# Shaping a minibinder for the TGS domain of threonine–tRNA ligase

The target is the TGS domain of threonine–tRNA ligase from Acidobacterium capsulatum: KQIQVTLPDGTVKTFPAGTTPFQVAESISPRLAQAAVVARIQTTQPAAATVTAGSEADSKTASEAAMYSAADPGAPRLVDLSTPLEEDVQLALLT

The starting binder has 79 residues: MEEDKEVTVSDILEMIESDEDFRELLSDENKEELVVIFLKARRKGKSFRESLKEALKSLIKKANGSDRENFKKLLEKIN

The predicted pose of the binder on its target:
């Protein structure tokens, strides 16, 4: 049971489900783990992901699918560093 | 025991979202920065109110124009 955690620089790291953003920060560096106070997470979208919101696919994806299904899973949110991660996410450690 | 002294991210976000002025006057970027500075101050043992004041003062120092005045209004609201 592994999850893929995508960092802001595009690096993808694999962790067991239940890993916390604090543990992810420790894997990067102890300094980051001590400096970070909160995590921003966003569910990883498979295709046409929001990472390229200005890309060529965004006019089609934004009109219908985003309106009906984007309420919870696609929106970035702030979570505690102790929050277990259960699915693939884009993770930013905010310092 | 740690719940009595630890304020979660949900607690500060709930405060921000429950107050119309905080919601309207803070961009998503401002809210993130406010939460970061707030939580740092909480780690130092400052109260909820003191931590929020520190975060707003930091936002004011970086702000220009109308944003600075808006953030000063938020600070006055919690004084």
């Amino acid at each position: 049971k592994q999850i893929q955690v995508t960092l802001p620089d595009g690096t993808v790291k694999t962790f067991p489900a239940g890993t916390t953003p604090f543990q992810v920060a420790e894997s990067i560096s102890p300094r980051l783990a001590q400096a970070a106070v909160v995590a921003r997470i966003q569910t990883t979208q498979p295709a046409a992901a929001t990472v390229t919101a200005g890309s060529e696919a965004d006019s089609k994806t934004a009109s219908e699918a985003a309106m009906y299904s984007a309420a919870d899973p696609g929106a970035p949110r702030l979570v505690d560093l102790s929050t277990p991660l259960e699915e693939d996410v884009q993770l930013a450690l905010l310092t | 025991m740690e719940e009595d002294k630890e304020v979660t991210v949900s607690d500060i976000l709930e405060m921000i979202e429950s107050d119309e002025d905080f919601r309207e006057l803070l961009s998503d970027e401002n809210k993130e920065e406010l939460v970061v500075i707030f939580l740092k101050a909480r780690r130092k043992g400052k109260s909820f109110r003191e931590s929020l004041k520190e975060a707003l003062k930091s936002l004011i120092k970086k702000a220009n124009g109308s944003d600075r005045e808006n953030f000063k209004k938020l600070l006055e609201k919690i004084n």

The site consists mostly of strands, where the target's Val37, Val38, Leu78, Val79 and Leu94 offer a hydrophobic surface beside its charged Arg40 and Asp80. The binder meets it with helix 1, which carries Val9, and helix 3, whose contacts run from Glu32 to Arg43.

All structures and binding effects here are computed, not measured. Each design is compared with the parent sequence, meaning the best one so far.

## Helix 3 and the surrounding scaffold

What does K73F do in helix 5? It is predicted to leave binding about the same. Neither lysine nor phenylalanine settles against the target here. The binder's Lys40 slips off target Val37 at no apparent cost, and the parent sequence stands.

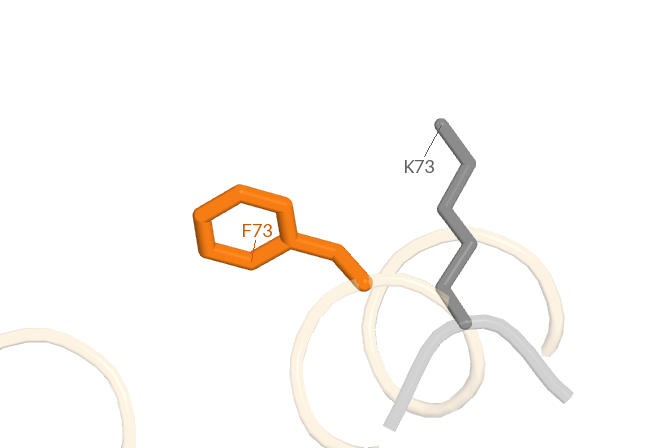
K73F, with the old side chain gray and the new one orange; target residues, blue in close-ups, are too distant to appear here. Only one of the repeated predictions is pictured each time, with dashes for its possible hydrogen bonds; a bond that most other predictions lack is treated as absent in the text.

How does V9Y/E32N/V35I/K40I fare? This set is predicted to diminish binding, and it is dropped. The bulky Tyr9 keeps a backbone hydrogen bond to target Asp80 but no longer nestles against that residue or Val79. Neutral Asn32 gives up the salt bridge to target Arg40 and the contact with Leu94, while Ile35 loses target Leu78. Ile40 touches the same residues as the lysine. New hydrogen bonds from the binder's Ser10 and Arg43 apparently cannot compensate, though no single mutation can be blamed.

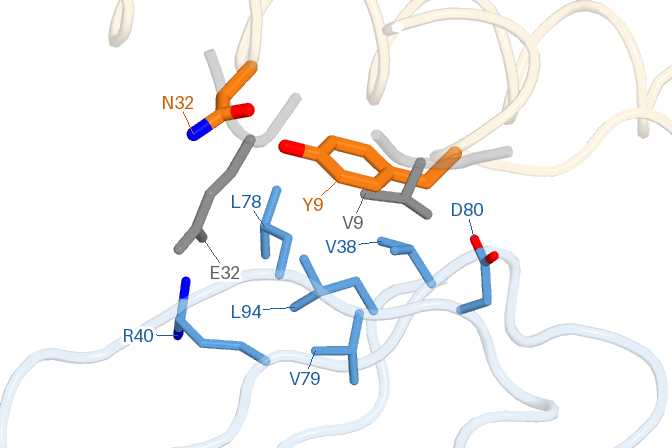
V9Y and E32N beside target Val38, Arg40, Leu78, Val79, Asp80 and Leu94.

What about E3D/L39F/R42Q/E54L? The combination is predicted to boost binding and becomes the parent sequence. Only position 39 is at the interface, where phenylalanine lies against target Val37 and Val38 just as leucine does. The ring may cover these valines more fully, but loop residue Asp3, Gln42 in helix 3 or Leu54 in helix 4 could also contribute indirectly.

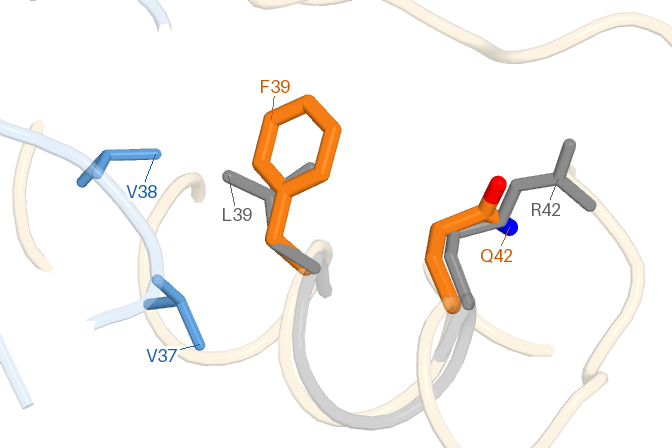
L39F and R42Q with target Val37 and Val38.

Does E20P matter in helix 2? It is predicted to be harmless, with no gain to carry forward. Proline restricts the backbone, but this position stays clear of the target before and after.

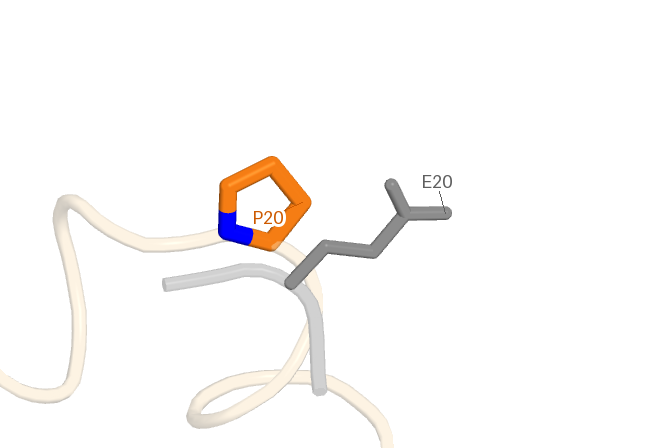
E20P, with no target residue near enough to draw.

And V7A/D28P/N64S/I78V? Predicted binding hardly moves, so the parent sequence stays. Loop positions 7 and 64, position 28 in helix 3 and position 78 in helix 5 all lack lasting contact with the target, which may be why they tolerate change.

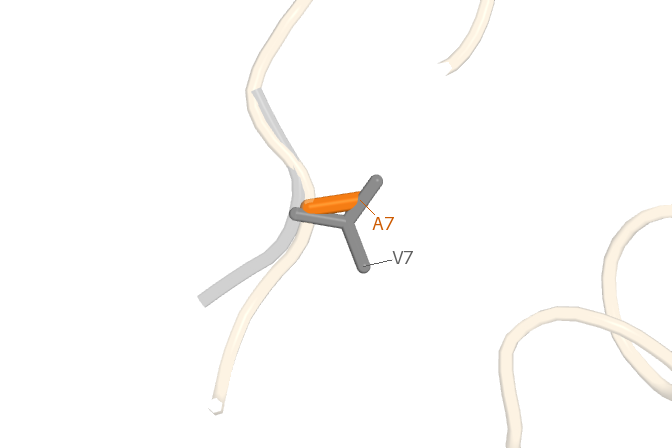
V7A, with no target residue in drawing range.

What happens with E14R/V36T/I37E/N64S? These mutations are predicted to be harmless, and none is kept. The binder's Thr36, similar to valine in shape despite its hydroxyl, still rests on target Leu94. The other mutations lie off the interface, and a renewed contact between binder Lys40 and target Thr95 brings no evident benefit.

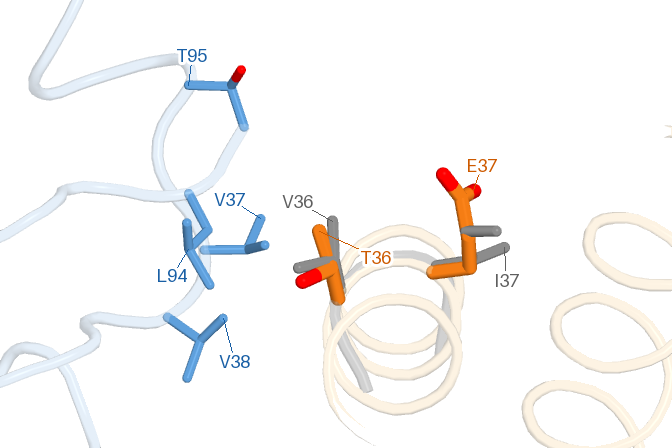
V36T and I37E near target Val37, Val38, Leu94 and Thr95.

## The edge at target Gln34 and the binder's periphery

Where does E20P/R43K/S58T/N64S lead? Binding is predicted to hold steady, and the parent sequence is retained. In helix 3, Arg43 hydrogen-bonds to the backbone of target Gln34 and Ala36 and leans on Val37, whereas lysine keeps only the Gln34 bond. The other mutated positions are away from the target. Elsewhere, binder Glu32 leaves target Leu78, but binder Leu13 and Glu14 pick up target Leu78 and Tyr68 respectively, perhaps offsetting the losses.

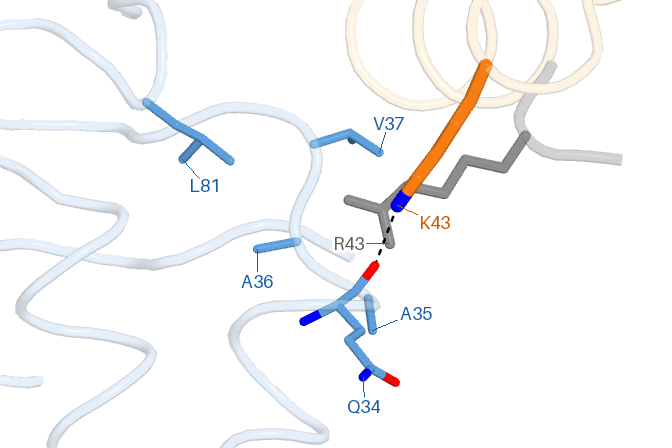
R43K among target Gln34, Ala35, Ala36, Val37 and Leu81.

What comes of M1S/V7A/M15F/K73F? Together they are predicted to be helpful, and this design becomes the parent sequence. None of these residues, in the opening loop and helices 1 and 5, engages the target consistently, so contacts do not explain the gain. V7A and K73F have both appeared in neutral designs, but that does not isolate the cause here.

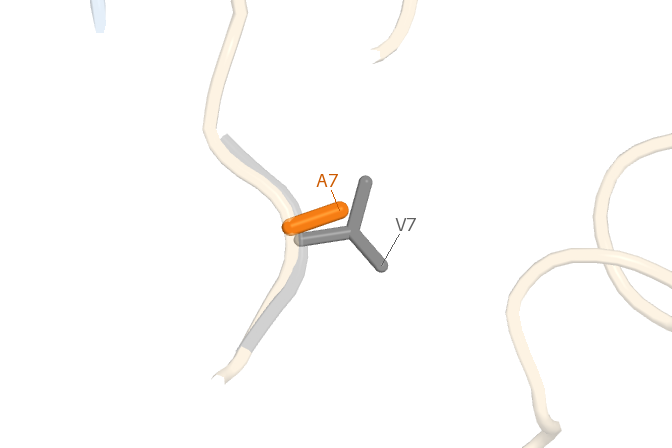
V7A, shown without target residues because none lies close.

## The hydrophobic strands and their borders

How does the binder respond to V9L/E32W/K40E/R43E? The set is predicted to be very harmful and is discarded. In the parent sequence, Val9 sits against target Leu78, Val79 and Asp80, Glu32 pairs with target Arg40, and Lys40 and Arg43 touch target Val37. The mutant cannot be placed reliably, so its contacts are unknown. Chemistry suggests possible causes: tryptophan cannot form the salt bridge, and glutamate cannot donate arginine's hydrogen bonds.

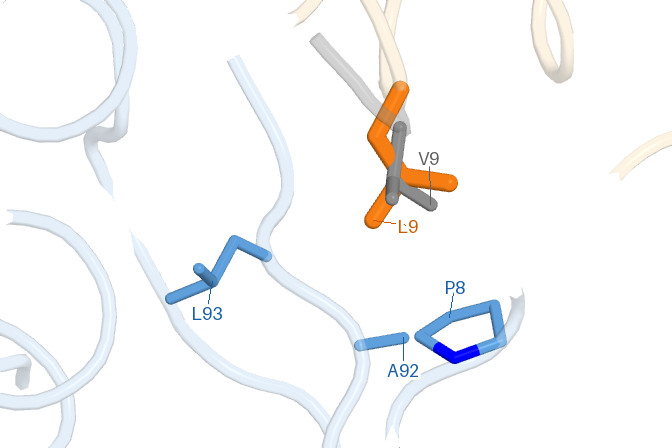
V9L, with the old binder laid onto the new pose, near target Pro8, Ala92 and Leu93.

What is the effect of V9T/V35L/F39V/R43L? It is predicted to diminish binding sharply, leaving the parent sequence in place. Again, no trustworthy bound arrangement emerges. The original side chains cover the target around Leu78 and Val37. Adding polarity at 9, reshaping 35, shrinking 39 and removing the hydrogen-bond donors at 43 could each disturb that fit.

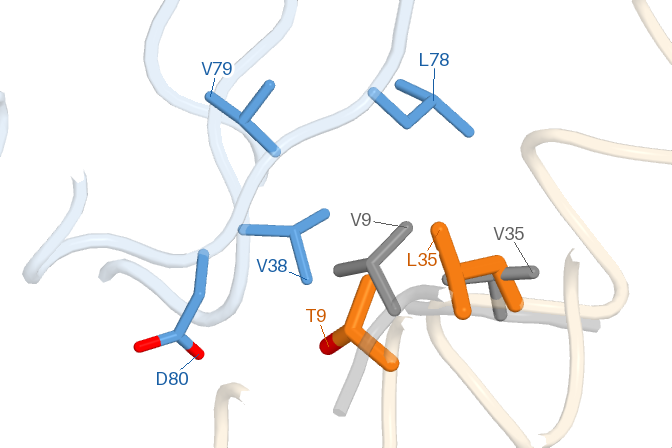
V9T and V35L with target Val38, Leu78, Val79 and Asp80.

Does T8S/E24R/E33A/I78V shift anything? The prediction is essentially no change, and the mutations are not adopted. Loop residue 8 only grazes target Asp80 as either threonine or serine, and the rest, in helices 2, 3 and 5, are outside the interface. Binder Val9 gains contact with target Val38, and binder Lys40 hydrogen-bonds to the backbone of target Thr95, so extra contacts need not mean a better design.

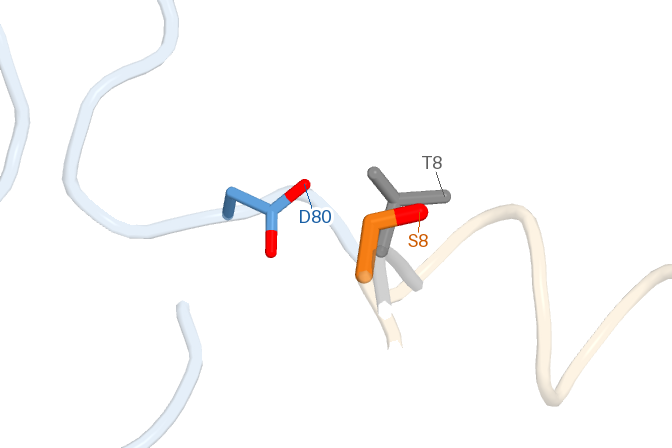
T8S next to target Asp80.

How about V9L/V35I/V36I/R43L? This design is predicted to diminish binding greatly and is set aside. Ile35 holds on to target Leu78, and Ile36 reaches target Val37 as well as Leu94. However, Leu9 loses target Leu78 and the backbone hydrogen bond to Asp80, while Leu43, whose side chain cannot hydrogen-bond, merely brushes target Val37. A plausible reading is that added hydrophobic packing cannot replace these polar anchors.

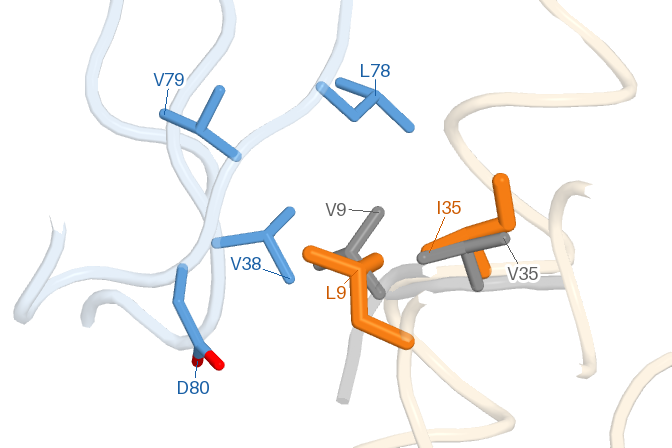
V9L and V35I alongside target Val38, Leu78, Val79 and Asp80.

## Helix 3 near target Val37

What does A41F do on its own? It is predicted to boost binding and joins the parent sequence. Although it belongs to helix 3, residue 41 has no persistent target contact as alanine or phenylalanine. The larger side chain might brace the helix within the binder, but the interface contacts offer no explanation.

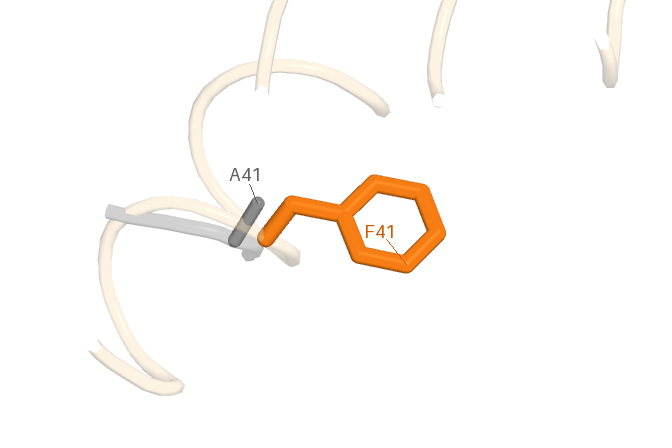
A41F, with no target residue close enough to show.

And R43K on its own? It is predicted to be slightly harmful, so arginine stays. Lysine again keeps the hydrogen bond to target Gln34 while losing Ala36 and Val37, and binder Arg23 now touches target Tyr68. Arginine's broad guanidinium group probably bridges the backbone better than a single amine, an advantage small enough to be masked in the earlier combination.

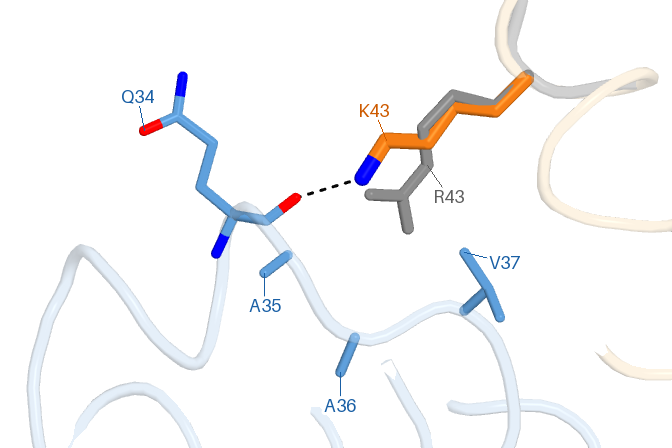
R43K, with the old binder laid onto the new pose, beside target Gln34, Ala35, Ala36 and Val37.

## The whole interface

The best design carries M1S/E3D/V7A/M15F/L39F/A41F/R42Q/E54L/K73F. It has a confidently modelled interface and is predicted to bind far better than the starting binder.

Its sequence is: SEDDKEATVSDILEFIESDEDFRELLSDENKEELVVIFFKFQRKGKSFRESLKLALKSLIKKANGSDRENFKFLLEKIN

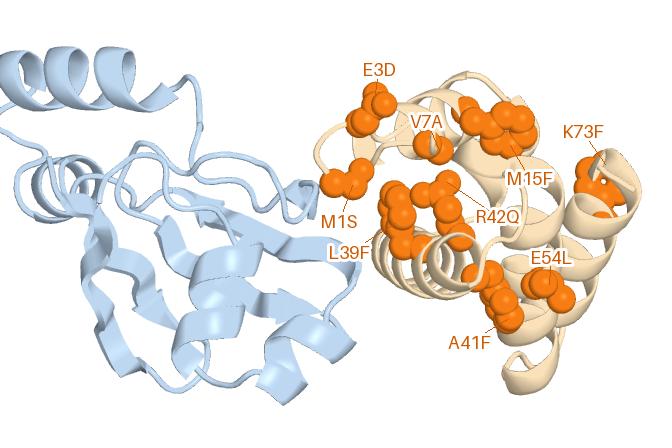
The final complex, with the target pale blue, the binder pale orange and side chains that differ from the start as orange spheres.

The predictions favor a hydrophobic binder face supported by polar anchors. Val35 meets target Leu78, Val36 meets target Leu94, and Phe39 and Lys40 cover target Val37. Threonine appears acceptable at 36. For anchors, they favor a compact valine at 9 with its backbone hydrogen bond to target Asp80, a glutamate at 32 opposite target Arg40, and a hydrogen-bond donor at 43, preferably arginine, for the backbone of target Gln34 and Ala36. Positions off the interface can help too, as Phe41 shows.

The main thing to avoid is replacing several interface residues at once. Every large predicted loss combines a change at Val9 with an acidic or hydrophobic residue at 43, although these mutations always come with others and their separate costs remain unknown.